The target was a DUF5615 domain-containing protein from Archaea, and the sequence used may represent a single domain of it. The binding site lay on a helical surface and its adjoining loops, where charged and polar side chains bordered a small hydrophobic patch. The binder was a 121-residue nanobody (VHH). All structures and binding effects described here were computed, and none was measured.

Target sequence: MKCKFFCDENITKKLHNTIKNYGFQVDSVRNRKIFGIRNGDLIALLNSENFILITFDKDFLEQKYTVRQGIIIIDVNPNRDEFTIPLFERFLDLLKKDKIDCTNKKIVLNQEFLSNFD

Starting nanobody sequence: QVQLQESGGGVVGPGGSLRLACAFSGRTFSDFIMAWFRQTPGEERDFVAAIFTDPGLASYGDFVEGRFTITRDNAKNTVNLQMNFLKPEDTADYYCAAVDVAEVVLNEIYWGQGTQVTVSS

Modelled complex:
Amino acid sequence: MKCKFFCDENITKKLHNTIKNYGFQVDSVRNRKIFGIRNGDLIALLNSENFILITFDKDFLEQKYTVRQGIIIIDVNPNRDEFTIPLFERFLDLLKKDKIDCTNKKIVLNQEFLSNFD
Amino acid sequence: QVQLQESGGGVVGPGGSLRLACAFSGRTFSDFIMAWFRQTPGEERDFVAAIFTDPGLASYGDFVEGRFTITRDNAKNTVNLQMNFLKPEDTADYYCAAVDVAEVVLNEIYWGQGTQVTVSS
Repeated sequence: MKCKFFCDENITKKLHNTIKNYGFQVDSVRNRKIFGIRNGDLIALLNSENFILITFDKDFLEQKYTVRQGIIIIDVNPNRDEFTIPLFERFLDLLKKDKIDCTNKKIVLNQEFLSNFD
Repeated sequence: QVQLQESGGGVVGPGGSLRLACAFSGRTFSDFIMAWFRQTPGEERDFVAAIFTDPGLASYGDFVEGRFTITRDNAKNTVNLQMNFLKPEDTADYYCAAVDVAEVVLNEIYWGQGTQVTVSS
């Protein structure tokens, strides 16, 4: 798969591994051992290596945070694996079917977003 | 304009060490993430190591396995890669890279010309 994902520090190991098991390249703040990285440094890393950011942090909606491959902001409440993983799996299915293009986009990923593809 | 010049490449036996250096000029060095990438013929560039604007924070590619250390000297505008326990598979062209974190809209990558590392048995 040509999409590459990067998980910020609050994305669980289980979600990270789910993305890997779908056949996507995935890395993380945890794997790189860069806990506490400033958002500016993270953005620069992601753009230099062509990663899509996965985060819960709505601060990335701010204009100043631009990730060329895209930003996926997971919007579930509560933000636990039992809710996040099924939602993200549906998103990955749509990516595999070429139904979604993340390039230059900030996607707030929730049931409402996914309902546009029903 | 950002200019990057690598040095320190060469030929070394397996298990040996090399220290790569990259001299940075043209802009404010402390505004840049500094990194090393490597490339073998016919392959895309592989991430080796990065050192962030936060001076205690660095990251490494999985293949490094604790063998390399990236450091920066903001007084000398240099970044170094200490490479220990070198293996034949570390043979590659090594490129210094700089990414401007002050340019929030586009994080352009500036590349050096590369320095060859050859690990021969």

Residues were numbered sequentially along each chain, without an antibody numbering scheme. In the starting model, the binder's CDR2 covered target I34, I37, D41 and L45, while CDR3 reached target A44, N47, S48 and K64. Every mutation was made in the binder, on the best design available at that point, termed the parent sequence.

## Variant 1: S59E

In simulations of the complex, the S59E variant bound far less favorably than the parent sequence. S59, in CDR2, had rested against target R32, whereas the mutant could not be placed reliably on the target. Glutamate might have been expected to pair with arginine, but its longer, charged side chain may not have fitted the space. The mutation was discarded.

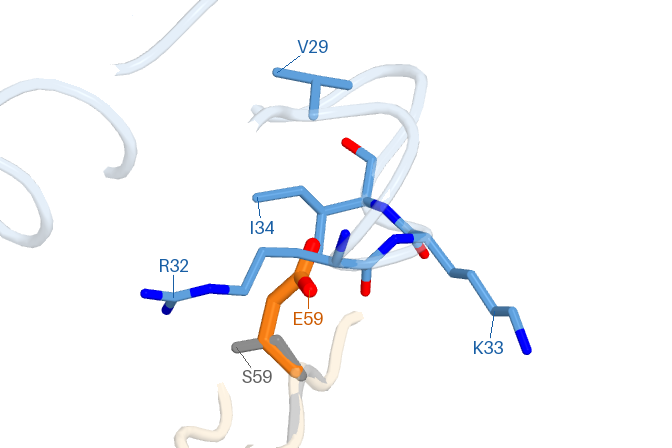
S59E overlaid on the parent pose near target V29, R32, K33 and I34, with the old side chain in gray, the new one in orange and target residues in blue. Throughout, dashed lines are the polar contacts of just the one model drawn; the discussion ignores those that don't recur across predictions.

## Variant 2: F52S and V101Y

When F52S and V101Y were modeled together, the complex was strongly destabilized. F52, in CDR2, had lain across target I34, I37, D41 and L45, and V101, in CDR3, had only grazed target G40, D41 and A44. No dependable binding geometry emerged for the mutant. Serine probably left the hydrophobic patch uncovered, and tyrosine may have crowded the helix, but their effects could not be separated. Neither was kept.

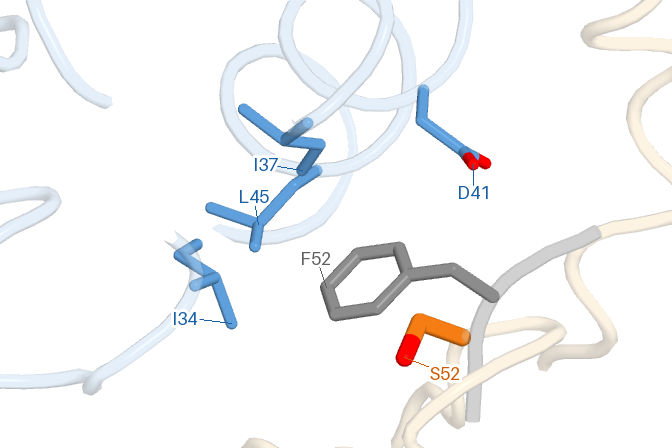
Close-up of F52S with target I34, I37, D41 and L45.

## Variant 3: T53I

With T53I, the nanobody was predicted to bind much more loosely. T53, in CDR2, had packed against target D41 and hydrogen-bonded to it through both backbone and side chain. The mutant's position on the target was uncertain. Isoleucine retained the branching of threonine but lacked its hydroxyl, and plausibly left the aspartate facing a nonpolar group. Threonine was retained.

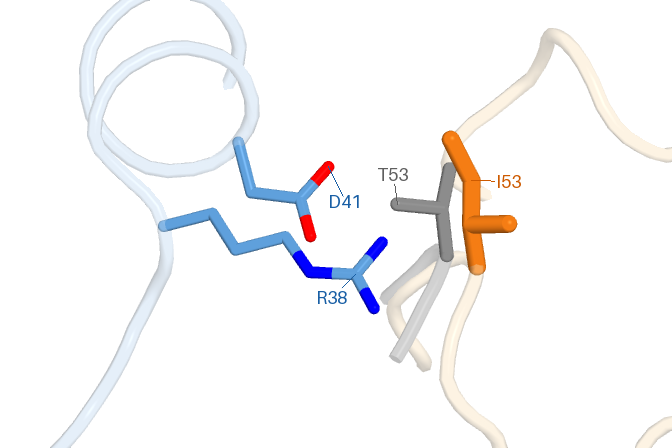
T53I overlaid on the parent pose beside target R38 and D41.

## Variant 4: V104T and V105S

The variant combining V104T and V105S was set against the parent sequence, and its predicted binding was superior. Within CDR3, V104 had packed against target K64 and V105 had brushed target T66, yet neither replacement made a persistent target contact. Instead, binder V99 gained contact with target S48, and the backbone of binder L106 formed a hydrogen bond to target R68. Exchanging hydrophobic side chains for small polar ones may have let the loop settle differently, although neither mutation could be credited alone. This variant became the parent sequence.

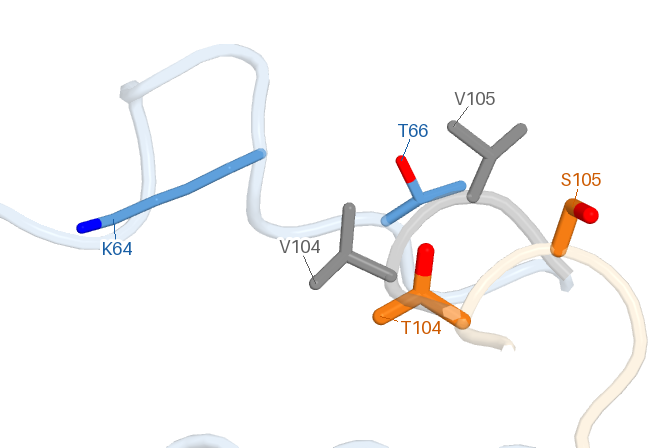
Close-up of V104T and V105S with target K64 and T66.

## Variant 5: T53A

Carrying T53A, the binder formed a modeled interaction far weaker than that of the parent sequence. The packing and hydrogen bonds between T53 and target D41 gave way to a complex with no well-defined arrangement. Because both the smaller alanine and the larger isoleucine were unfavorable, loss of the hydroxyl was a likelier explanation than size alone. T53A was not adopted.

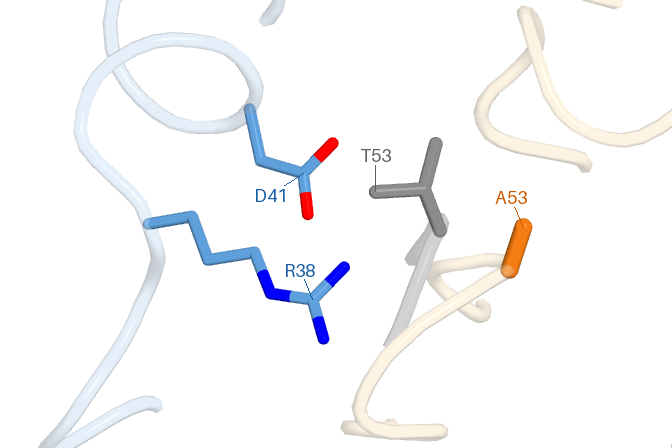
T53A overlaid on the parent pose beside target R38 and D41.

## Variant 6: V101P

Simulated binding of the V101P variant was much less favorable than that of the parent sequence. V101 now packed against target A44, while proline contacted target G40 instead. Elsewhere, binder F52 lost target I34, V99 lost target S48, and the L106 backbone lost its hydrogen bond to target R68. Proline restricts backbone geometry and has no amide hydrogen, so it may have distorted CDR3 and shifted the wider interface. The parent sequence was unchanged.

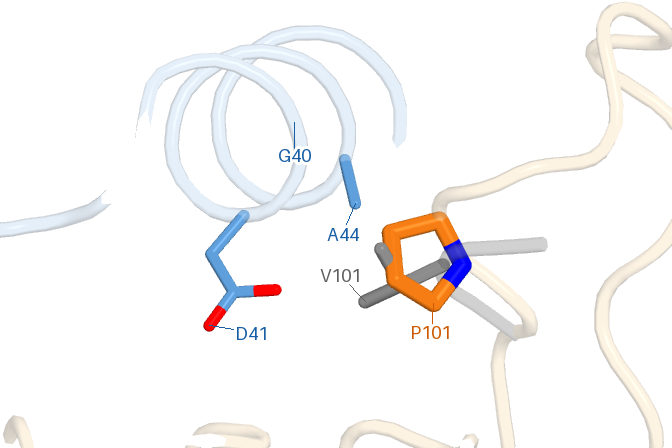
Close-up of V101P with target G40, D41 and A44.

## Variant 7: N107L

Modeling N107L greatly destabilized the complex. N107, in CDR3, had contacted target A44 and N47 and hydrogen-bonded to the latter, and the mutant lacked a credible docked position. Leucine is close to asparagine in size but cannot hydrogen-bond through its side chain, which may have suited this polar part of the helix poorly. The mutation was dropped.

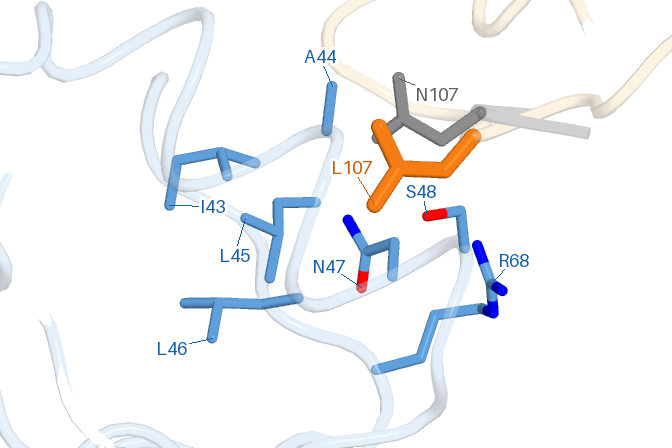
N107L overlaid on the parent pose near target I43, A44, N47, S48 and R68.

## Variant 8: S59E

S59E, this time in the background containing T104 and S105, was predicted to loosen binding greatly. S59 had still contacted target R32, and the glutamate variant again could not be positioned reliably. The repeated result suggested a local mismatch that the changes in CDR3 did not relieve. Serine was kept.

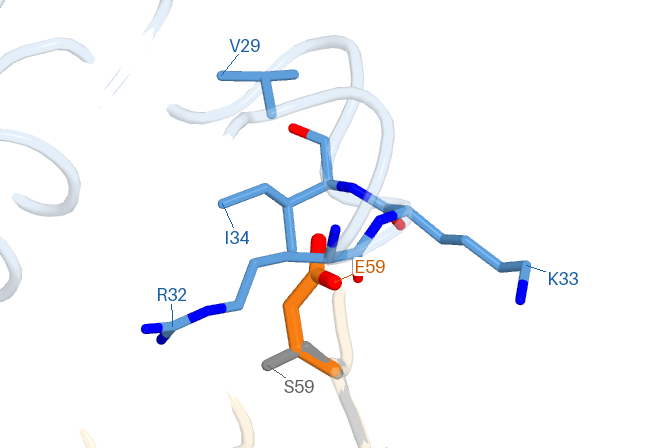
S59E overlaid on the parent pose near target V29, R32, K33 and I34.

## Variant 9: T53K and N107Y

Compared with the parent sequence, the variant with T53K and N107Y showed far inferior computed binding. The original residues had hydrogen-bonded to target D41 and N47, respectively, and the double mutant had no settled binding mode. Lysine offered a charge complementary to D41 but probably could not reproduce the short reach of threonine, while tyrosine added considerable bulk beside the helix. Either or both could have been responsible, and both were discarded.

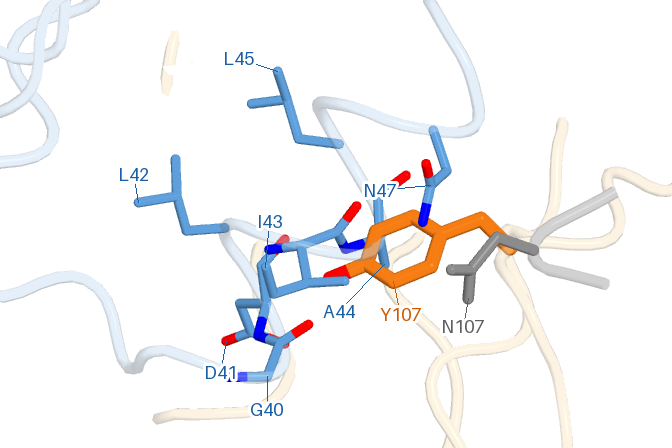
N107Y overlaid on the parent pose near target G40, D41, I43, A44 and N47.

## Variant 10: D54S and S105N

With D54S and S105N, the binder's modeled interaction was weaker than that of the parent sequence. D54, in CDR2, had made only marginal contact with target R38 and D41. Serine packed against R38 and hydrogen-bonded to its backbone and to D41. N105 lightly touched target T66 and R68, where S105 had made no lasting contact, and binder V99 lost target S48. The contacts did not readily explain the decline, though removing a negative charge near R38 may have contributed. Neither mutation was carried forward.

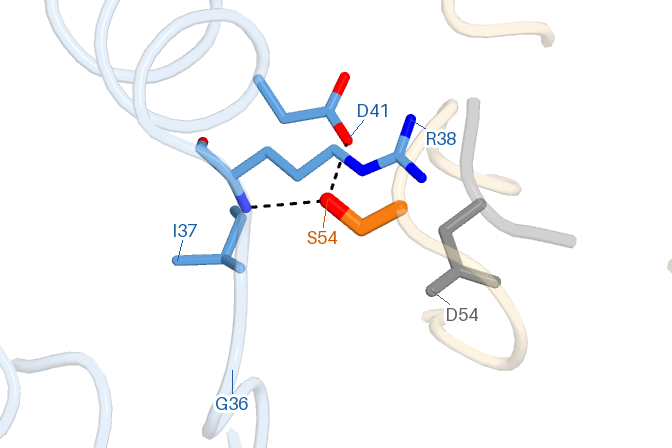
Close-up of D54S with target G36, I37, R38 and D41.

## Variant 11: A58L

In simulations, the A58L variant bound far less favorably than the parent sequence. A58, in CDR2, had only skimmed target R32, K33 and I34, and the mutant's placement was unresolved. Such slight contacts did not account for so large an effect, and leucine may instead have disturbed the binder's own structure around CDR2. Alanine was retained.

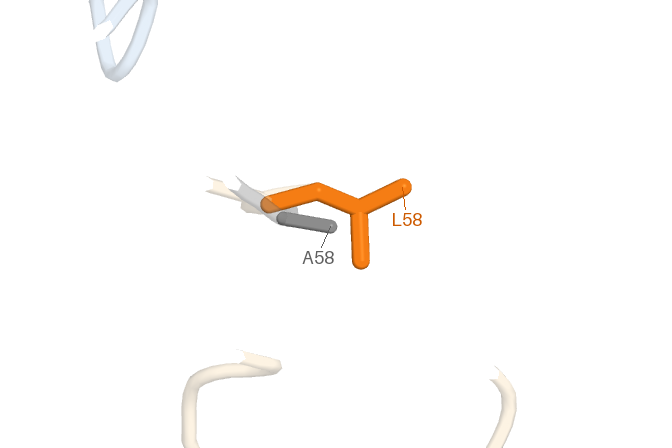
A58L overlaid on the parent pose, with no target residue close enough to be drawn.

## Variant 12: S59L and T104Q

When S59L and T104Q were modeled, the complex was severely destabilized. S59 had contacted target R32, whereas T104 had no consistent partner on the target. The variant yielded no trustworthy pose. Together with S59E, this was compatible with limited room at position 59, but an effect of Q104 could not be excluded. The pair was not kept.

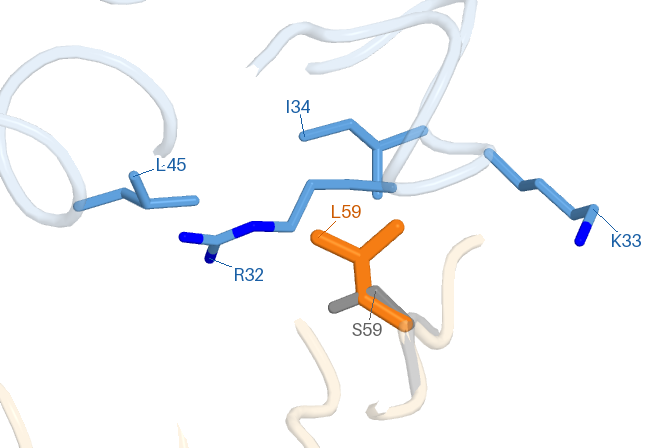
S59L overlaid on the parent pose near target R32, K33, I34 and L45.

## Variant 13: I33Y

I33Y was predicted to make the nanobody bind more tightly. I33, in CDR1, had packed against target D41, whereas tyrosine lay against target A44 and L45 and hydrogen-bonded to target S48. Binder framework residues also gained contacts, F37 with target S48 and E49, and F47 with E49. Meanwhile, binder L57 lost target I34, V99 lost target S48, and L106 lost its backbone hydrogen bond to target R68. The ring appeared well suited to the nonpolar face of the helix, with its hydroxyl reaching a polar neighbor. This variant became the parent sequence.

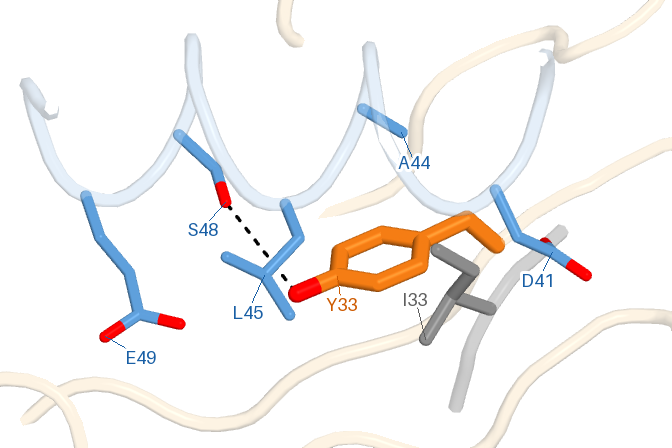
Close-up of I33Y with target D41, A44, L45, S48 and E49.

## Variant 14: T104V

The reversion T104V was set against the parent sequence, and its predicted binding was essentially indistinguishable. In this background, T104 packed against target G40 and I43 and hydrogen-bonded to the backbone of target K64. Valine, which has nearly the same shape, preserved the packing without the hydrogen bond. The hydroxyl therefore seemed to contribute little net benefit here. Threonine remained in the parent sequence.

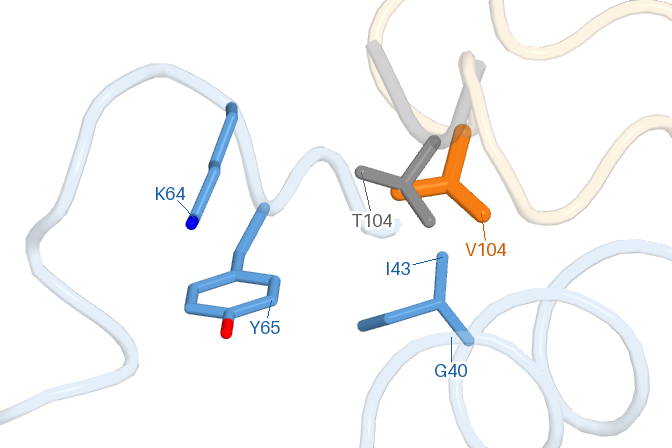
Close-up of T104V with target G40, I43, K64 and Y65.

## Variant 15: V101A

Carrying V101A, the binder formed a stronger modeled interaction than the parent sequence did. V101 had packed against target G40 and D41, and alanine kept only the G40 contact. Binder T104, however, gained packing with target Y65 and a backbone-to-backbone hydrogen bond with target T66. The smaller side chain may have allowed CDR3 to approach the target loop more closely, without the constraint imposed by proline. V101A was incorporated into the parent sequence.

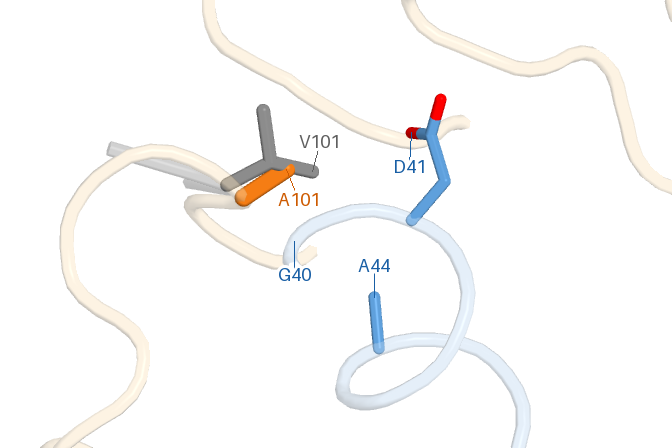
Close-up of V101A with target G40, D41 and A44.

## Variant 16: D31N and N107P

In simulations, the variant with D31N and N107P bound about as favorably as the parent sequence. Position 31, in CDR1, made no stable target contact with either residue. P107 preserved the packing of N107 against target N47 and T66, and exchanged the hydrogen bond to N47 for one from its backbone to target R68. The N47 bond was thus apparently replaceable in this background, and the earlier leucine result may have reflected shape as well as polarity. The parent sequence was retained.

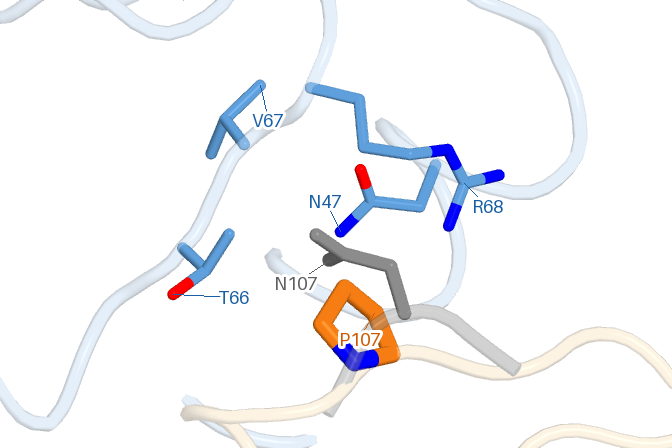
Close-up of N107P with target N47, T66, V67 and R68.

## Variant 17: F52W and S105N

Modeling F52W together with S105N strongly destabilized the complex. F52 had covered target I34, I37, D41 and L45, and S105 had by now come to pack against target K64, with a hydrogen bond between their backbones. The mutant could not be docked with confidence. Tryptophan may have been too large for the hydrophobic patch, but N105 had also appeared in an earlier unfavorable pair, so the cause remained ambiguous. Both mutations were discarded.

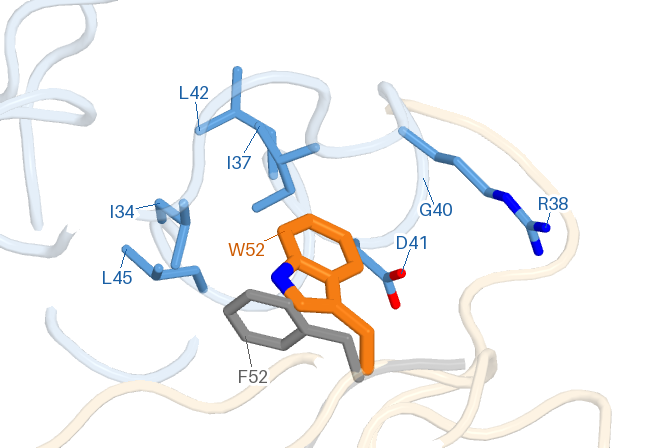
F52W overlaid on the parent pose near target I34, I37, D41 and L45.

## Final design and preferences of the target

The best design overall was variant 15, which carried I33Y, V101A, V104T and V105S. Its predicted binding was far better than that of the starting nanobody, and its interface was modeled with confidence.

Final nanobody sequence: QVQLQESGGGVVGPGGSLRLACAFSGRTFSDFYMAWFRQTPGEERDFVAAIFTDPGLASYGDFVEGRFTITRDNAKNTVNLQMNFLKPEDTADYYCAAVDAAETSLNEIYWGQGTQVTVSS

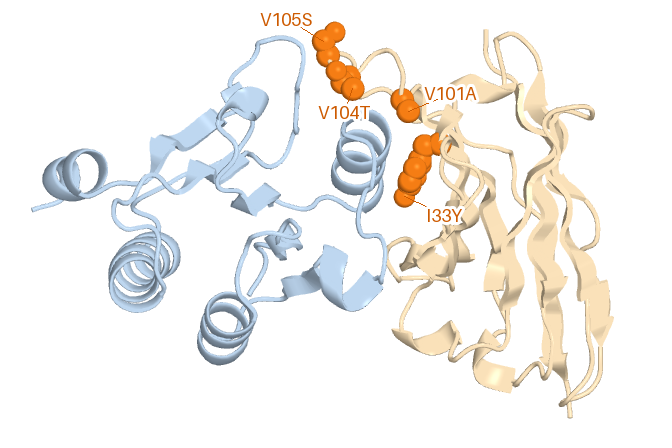
The whole final complex, with the target in pale blue, the binder in pale orange and side chains that differ from the start as orange spheres.

The predictions favored aromatic cover for the target's hydrophobic surface, with binder F52 over I34, I37 and L45, and binder Y33 over A44 and L45. Framework F37 and F47 extended this cover toward target S48, E49 and R32. Small hydroxyl-bearing residues were favored beside the target's charges, with T53 hydrogen-bonding to target D41 and S59 to target R32 in the final model.

In CDR3, the models favored compact side chains. Binder A101 sat against target G40, threonine or valine suited position 104 near target I43, and the backbones of T104 and S105 paired with the target loop at T66 and K64. N107 engaged target N47, and proline was tolerated there alongside D31N.

The predictions argued against removing the hydroxyl at binder position 53, and against S59E, A58L, V101P and N107L. Replacing F52 and introducing N105 were also disfavored, although these were tested only in pairs. Neither a complementary charge nor additional hydrogen bonds guaranteed better predicted binding.